# Nanobody substitutions against an Mrr domain-containing protein

The surface covered by this nanobody lies at the N-terminal end of a bacterial type IV Mrr restriction endonuclease domain-containing protein. It consists of short helical stretches and loops, with hydrophobic side chains set among charged ones. All structures and binding effects described here are computed, and none has been measured.

Target sequence: MPWFDIIELLNRDPAVAHQIHARKWEEIIAGAYERAGFDEVTLTPRSGDLGRDVIAVKRGLGIVRVIDQVKAYGPGHLVTADDVRALLGVLQGDKASKGFLTTTSDFAPKLCDDILLKPFMPAQLELINGKALLARLRELAKKA

Starting nanobody: EVQLVESGGGLVQAGGSLRLSCVASGIKVSDHLMAWYRQPPGNERDWVATIFREKTLYADSVKGRFTVSRDNAKNTLYLQMNSLEPEDTATYYCWDAKNDIWGQGTLVTVSS

This is the structural model for those sequences.
């Protein structure tokens, strides 16, 4: 299903976000990077332990390599500080310019104010909850 | 555990009609986002239609000609295809979005 059509369903019924398998959400987010003008977008194989769900590369005056890790959690299942720390480790090993942790749910309270994580935000690490994800997908759908 | 079985495909003349069925087991089709896809010969799988609760959505190429529906008592998803064109020739699949499960497909051939 093209991710634009999912946005139409999500606008009608937000419960749709939790009716879509995590692998499909990875595909949708990869499509969003393509729409946003990234030059190369790779959806990594589902091997479980790599921590690199979507890899997006944009070329200009330099090369920007982005990793987006996707957590398709249900309502009320919050992303934890441990999840975020794991992504930071991946960014160091993968020569990434910036990482996103994108979830269909939300982040644990105070995660954005964590003194060990905050120094990396927003320049090196960005946290995208379900509300922000839908807003970004809606905006990208308008650029057709 | 979850299984989707399509049927109802066949050879049909252009302008004709055909109804595809997808019988589900291991889920209730009323509780899941369900969709129809098709794969034309030698091409990638294309989205056709989606149904969730009372809401339906269609690809532009099939709007007004195809209708997705379900019978909750039979746990079956349907695709009614009218005004068929040779370009509709494909293997048709049903899909359960929540579990990411596909059926085996049913072949539809539309001849001129």
């Amino acid at each position: 299903m093209p991710w634009f059509d999912i946005i139409e369903l999500l606008n009608r019924d937000p419960a749709v976000a939790h009716q879509i398998h995590a692998r499909k959400w990875e595909e949708i987010i990869a499509g969003a990077y393509e729409r946003a003008g990234f030059d190369e977008v790779t959806l990594t194989p589902r091997s479980g332990d790599l921590g690199r769900d979507v890899i997006a590369v944009k070329r200009g005056l330099g090369i920007v390599r982005v990793i987006d890790q996707v957590k398709a959690y249900g309502p009320g299942h919050l992303v934890t500080a441990d999840d975020v720390r794991a992504l930071l480790g991946v960014l160091q090993g993968d020569k990434a310019s910036k990482g996103f942790l994108t979830t269909t749910s939300d982040f644990a309270p105070k995660l954005c104010d964590d003194i060990l994580l905050k120094p990396f935000m927003p320049a090196q690490l960005e946290l995208i909850n379900g509300k922000a994800l839908l807003a970004r997908l809606r905006e990208l759908a308008k650029k057709a | 555990e979850v299984q989707l079985v399509e049927s109802g495909g066949g050879l049909v003349q252009a302008g004709g009609s055909l109804r595809l069925s997808c019988v589900a087991s291991g889920i209730k089709v009323s509780d899941h986002l369900m969709a129809w896809y098709r794969q034309p010969p030698g091409n990638e799988r294309d989205w056709v239609a989606t149904i969730f609760r009372e809401k339906t959505l269609y690809a532009d190429s099939v709007k007004g000609r195809f209708t997705v529906s379900r019978d909750n008592a039979k746990n079956t998803l349907y695709l009614q295809m009218n005004s068929l064109e040779p370009e509709d020739t494909a293997t048709y699949y049903c899909w359960d979005a929540k579990n990411d499960i596909w059926g085996q497909g049913t072949l539809v051939t539309v001849s001129s």

Numbering is sequential along each chain, rather than by an antibody scheme. The binder's framework residues Tyr37 and Trp47 meet target Met1, and CDR1 Leu33 rests on target Val16. CDR2 runs along the target from Asp5 to Gln19, with binder Arg53 forming a salt bridge to Asp13. CDR3 hydrogen-bonds to the backbone of target Gln19 and His21, while its Trp95 lies against target Lys24.

Every substitution is in the binder. Each mutant is compared with the parent sequence, meaning the best design up to that point.

## The Val16 patch and the Gln19–His21 loop

Together, p.Leu33Phe and p.Ala97Ile are predicted to weaken binding greatly. In the parent, Leu33 contacts target Val16, and Ala97 pairs its backbone with that of target His21. Both replacements are bulkier and may crowd these sites, but the mutant has no reliable docked structure in which to check this.

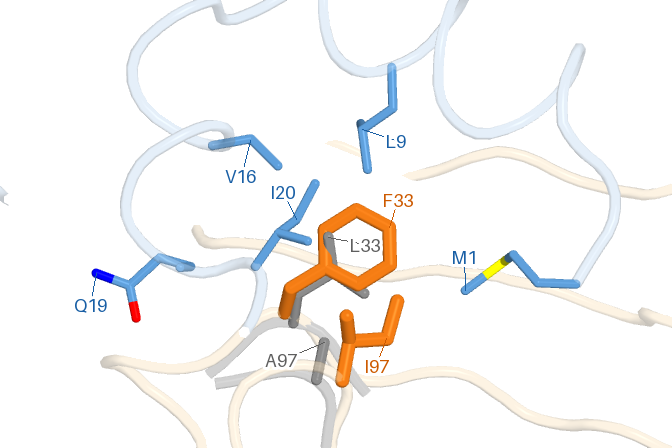
Substitutions p.Leu33Phe and p.Ala97Ile near target Val16, Gln19 and Ile20, with old side chains in gray, new ones in orange and target residues in blue. These views use one predicted model apiece and draw its polar contacts as dashes; the text follows the consensus of the predictions, so the two can differ.

The p.Ala97Ser and p.Asp100Ser mutant is dropped, with much poorer expected binding. Both original CDR3 residues touch target His21, and the mutant cannot be placed with confidence. Serine adds little bulk at 97, so the added polarity there or the lost charge at 100 may matter more than crowding.

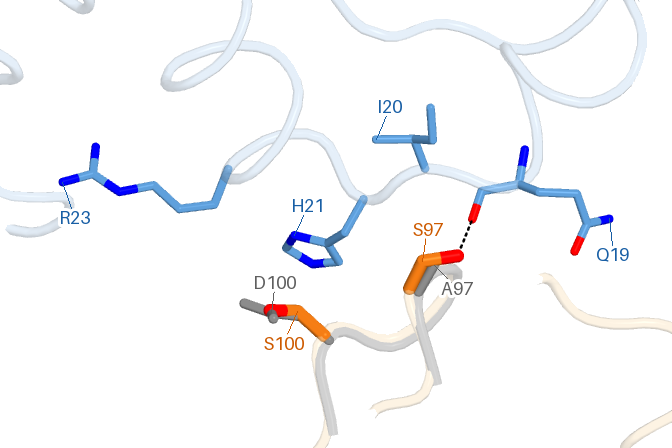
Substitutions p.Ala97Ser and p.Asp100Ser beside target His21 and Arg23.

For p.Leu33Tyr with p.Leu57Gly, the modelled interface is far worse than the parent's. A large polar ring replaces the leucine on target Val16, while glycine removes the CDR2 side chain covering target Asp5, Glu8 and Leu9. No dependable binding arrangement emerges, and either substitution could be responsible.

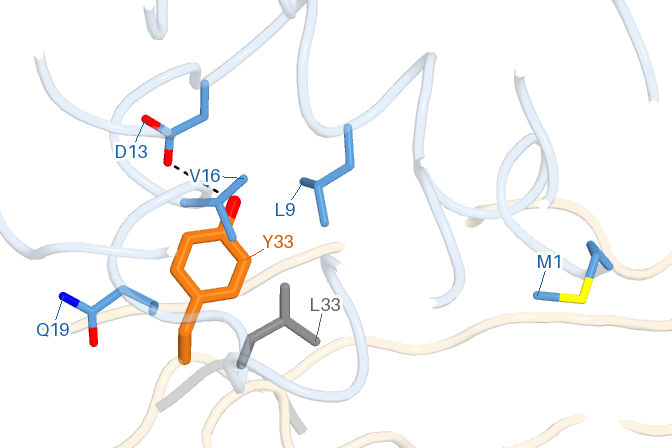
Substitution p.Leu33Tyr near target Leu9, Val16 and Gln19.

Combining p.Ala97Gln and p.Lys98Arg is expected to weaken binding sharply. The parent residues form backbone hydrogen bonds with target His21 and Gln19, respectively, and Lys98 also leans on Gln19. The mutant's position is uncertain, but larger side chains could plausibly disturb a pairing that needs the two main chains close together.

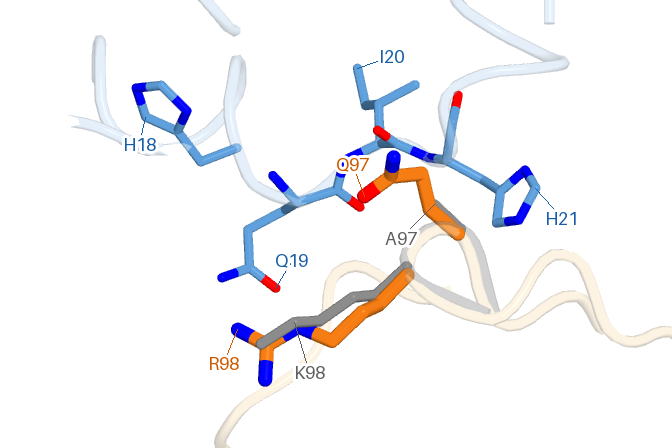
Substitutions p.Ala97Gln and p.Lys98Arg, overlaid on the parent's pose beside target Gln19 and His21.

## The Arg12–Asp13 region and the edge of CDR3

The p.Lys55Asn and p.Leu57Ser mutant is kept, with better predicted binding. Lys55 touched target Arg12 and Asp13, whereas Asn55 touches only Arg12. Ser57 retains leucine's contact with target Leu9 but gives up Asp5 and Glu8. Binder Phe52 meanwhile gains contact with target Asp13 and Ala15. Removing a positive charge beside Arg12 and shortening both side chains may let CDR2 settle more closely, although the contributions cannot be separated. This mutant becomes the parent sequence.

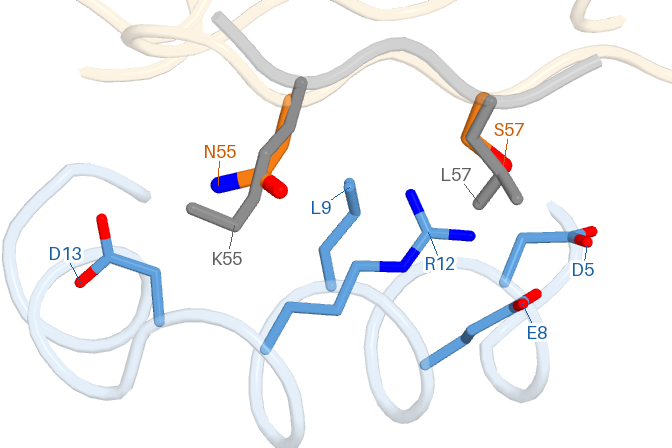
Substitutions p.Lys55Asn and p.Leu57Ser along target Asp5, Glu8, Leu9, Arg12 and Asp13.

With p.Asn99Asp, the computed interface is about equal to the parent's. Both asparagine and aspartate only graze target His21, so the new charge probably finds no close partner. Asn99 is retained.

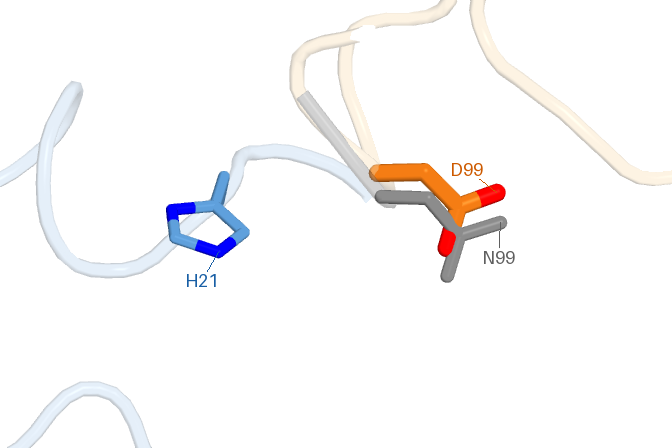
Substitution p.Asn99Asp beside target His21.

The pair p.Thr56Leu and p.Asp100Glu is predicted to strengthen binding. Leu56 preserves threonine's hydrogen bond to target Arg12, which uses the binder's backbone, and binder Asn55 gains a hydrogen bond to target Asp13. Glu100 stays against target His21 but lacks the salt bridge that Asp100 makes with target Arg23 in this parent. Binder Tyr37 and Trp95 also lose their packing against target Met1 and Lys24, respectively. These mixed changes do not fully explain the gain. Both substitutions are carried forward.

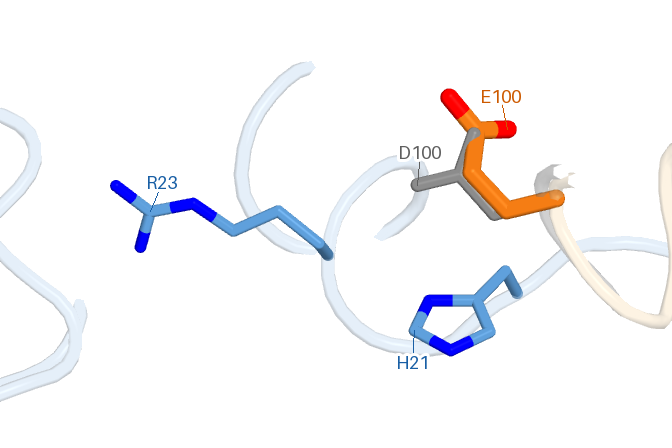
Substitution p.Asp100Glu beside target His21 and Arg23.

## The central contacts and the Leu9 helix

The p.Phe52Trp and p.Ala97Val mutant is set aside, with far weaker modelled binding. Trp52 keeps phenylalanine's contacts with target Asp13, Ala15, Val16 and Gln19 and adds a hydrogen bond to Asp13, while binder Asn55 loses its own bond to that residue. Val97 forfeits the backbone pairing with target His21 and merely brushes Gln19. A new backbone hydrogen bond from binder Asp31 to Gln19 evidently does not compensate. Branching at 97 may displace CDR3, though the tryptophan could also contribute.

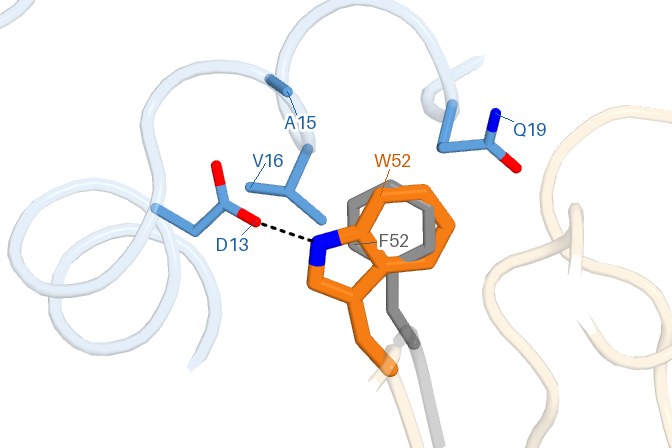
Substitution p.Phe52Trp among target Asp13, Ala15, Val16 and Gln19.

For p.Leu33Pro with p.Lys98Arg, the predicted interface falls far below the parent's. In this parent, Leu33 contacts target Val16 and Gln19, and both Leu33 and Lys98 make backbone hydrogen bonds to Gln19. Proline restricts the main chain and cannot donate such a bond, which may matter here. The mutant docks too uncertainly to show this or to clear the arginine.

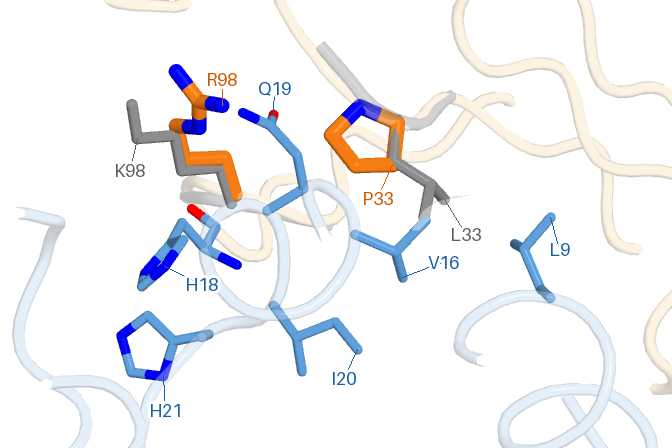
Substitutions p.Leu33Pro and p.Lys98Arg, overlaid on the parent's pose near target Val16, Gln19 and His21.

Introducing p.Leu33Thr and p.Ser57Asp is expected to weaken binding severely. Threonine offers less hydrophobic surface to target Val16. Ser57 only skims target Leu9 and Arg12, and aspartate there could be repelled by the nearby target Asp5 and Glu8. Both explanations are tentative, since no credible complex is obtained.

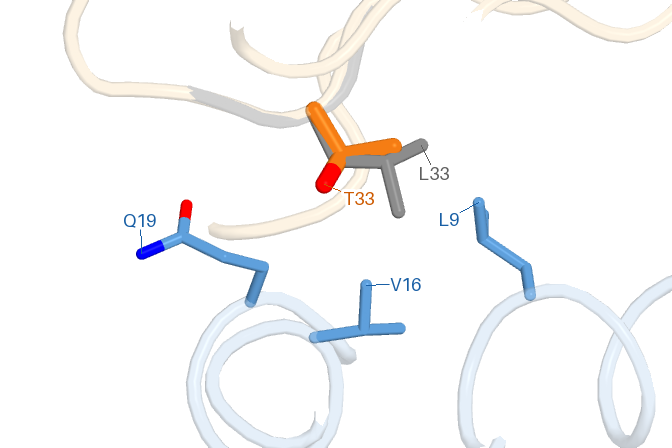
Substitution p.Leu33Thr, overlaid on the parent's pose near target Leu9, Val16 and Gln19.

The p.Ser57Lys mutant is dropped, with weaker predicted binding. Lysine reaches much further than serine, lying against target Asp5, Glu8 and Leu9 and forming salt bridges with both acids. Binder Asp31 also gains a backbone hydrogen bond to target Gln19. However, the new positive charge sits close to target Arg12, and binder Trp47 loses contact with Asp5. Repulsion and disturbed packing may outweigh the salt bridges, which are often worth little on an exposed surface.

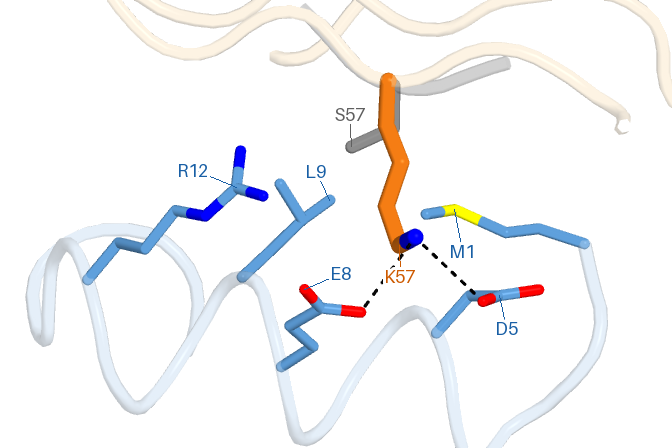
Substitution p.Ser57Lys among target Asp5, Glu8, Leu9 and Arg12.

With p.Leu33Met and p.Lys98Thr, the modelled interface is much poorer than the parent's. Methionine is hydrophobic but more flexible than the leucine on target Val16, and threonine lacks the long chain that Lys98 lays against target Gln19. The mutant has no trustworthy placement, so the cause is unresolved.

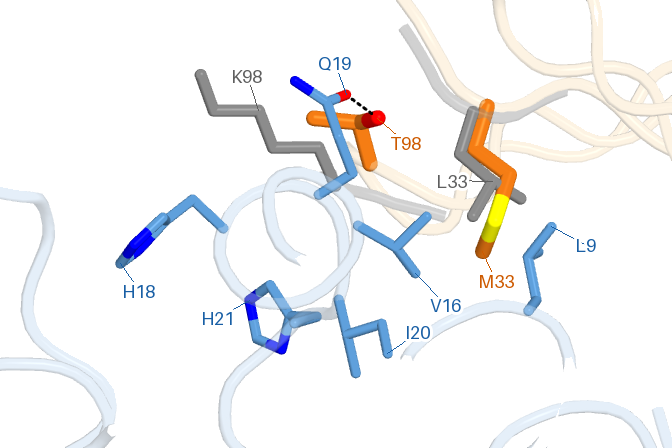
Substitutions p.Leu33Met and p.Lys98Thr near target Val16, Gln19 and His21.

## The His21 and Met1 ends of the interface

The reversion p.Glu100Asp is predicted to strengthen binding. Both acids contact target His21, but with aspartate binder Trp95 regains its packing against target Lys24. The shorter side chain may seat CDR3 better. This mutant becomes the parent sequence. It differs from the p.Lys55Asn and p.Leu57Ser mutant only at 56, so the earlier gain can be credited to p.Thr56Leu.

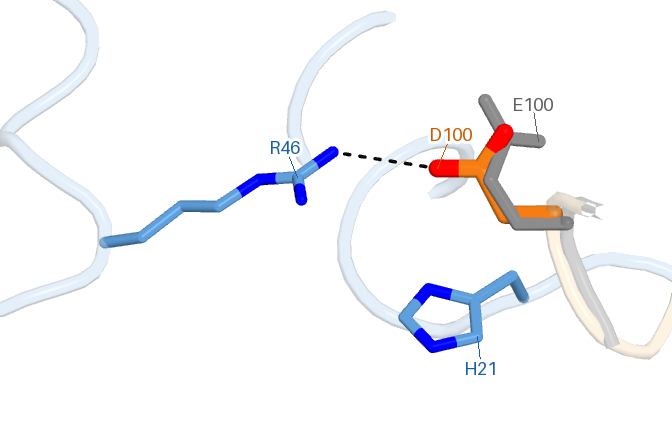
Substitution p.Glu100Asp with target His21 and Arg46.

The p.Ser30Lys and p.Thr50Val mutant is rejected, with far weaker expected binding. Neither side chain at CDR1 position 30 makes steady contact with the target. In CDR2, Val50 keeps threonine's contact with target Met1 and adds Leu9. The hydrogen bond that binder Ser57 makes to target Arg12 in this parent is lost, and a backbone bond from Leu56 takes its place, suggesting that the loop shifts.

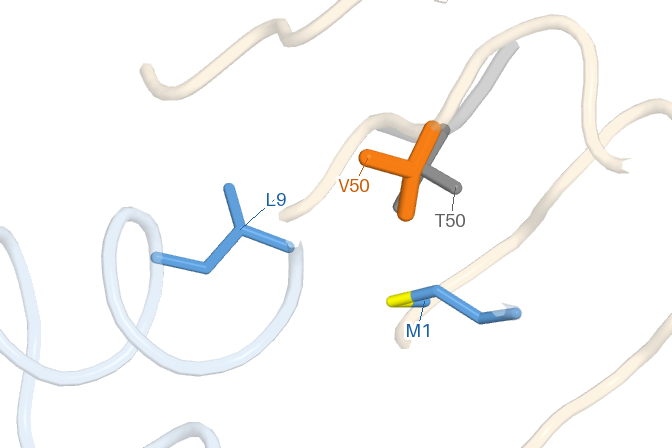
Substitution p.Thr50Val from the double mutant, beside target Met1 and Leu9.

For p.Thr50Val alone, the computed interface is far worse than the parent's, so this substitution is sufficient for a large loss. Valine contacts target Leu9 instead of Met1. Binder Leu56 again gains its backbone bond to target Arg12, but the hydrogen bonds from Ser57 to Arg12 and from Asn55 to Asp13 both disappear. Valine resembles threonine in shape, so the missing hydroxyl probably helps position CDR2.

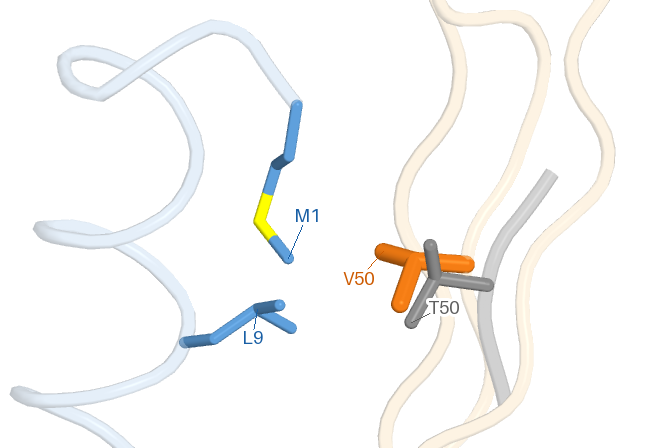
Substitution p.Thr50Val alone, beside target Met1 and Leu9.

## The complex and the target's preferences

The best design carries p.Lys55Asn, p.Thr56Leu and p.Leu57Ser. Its interface is confidently modelled, and it is predicted to bind far better than the starting nanobody.

Final nanobody: EVQLVESGGGLVQAGGSLRLSCVASGIKVSDHLMAWYRQPPGNERDWVATIFRENLSYADSVKGRFTVSRDNAKNTLYLQMNSLEPEDTATYYCWDAKNDIWGQGTLVTVSS

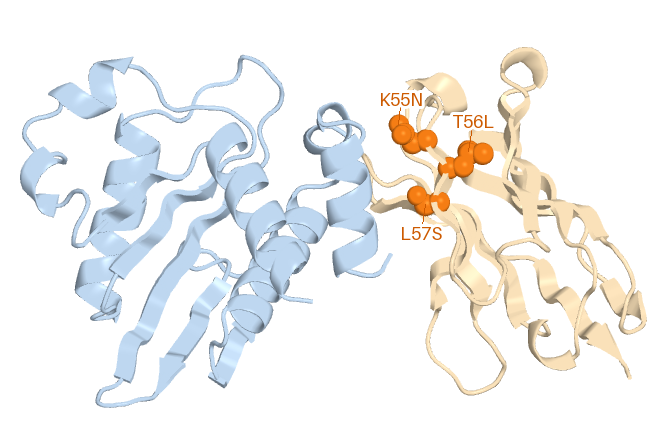
The whole final complex, with the target in pale blue, the binder in pale orange and side chains that differ from the start as orange spheres.

The predictions favor a binder with a hydrophobic center, Leu33 and Phe52, over target Val16. Aromatic residues support the ends, with Tyr37 and Trp47 at target Met1 and Trp95 at target Lys24, although these three were never varied.

In CDR2, they favor small, neutral, polar side chains facing the target's mixed charges: Asn55 bonds to Asp13 alongside the Arg53 salt bridge, and Ser57 bonds to Arg12. Leucine is preferred to threonine at 56, for reasons the contacts leave unclear, and threonine to valine at 50. In CDR3, they favor Ala97 and Lys98 paired with the target backbone at His21 and Gln19, and aspartate over glutamate at 100. Position 99 accepts asparagine or aspartate.

The predictions argue against lysine at 57, despite its salt bridges, and against removing the hydroxyl at 50. Leu33, Ala97 and Lys98 are best left in place: every mutant altering them fares far worse in the models, though each carries two substitutions, so their individual importance remains uncertain.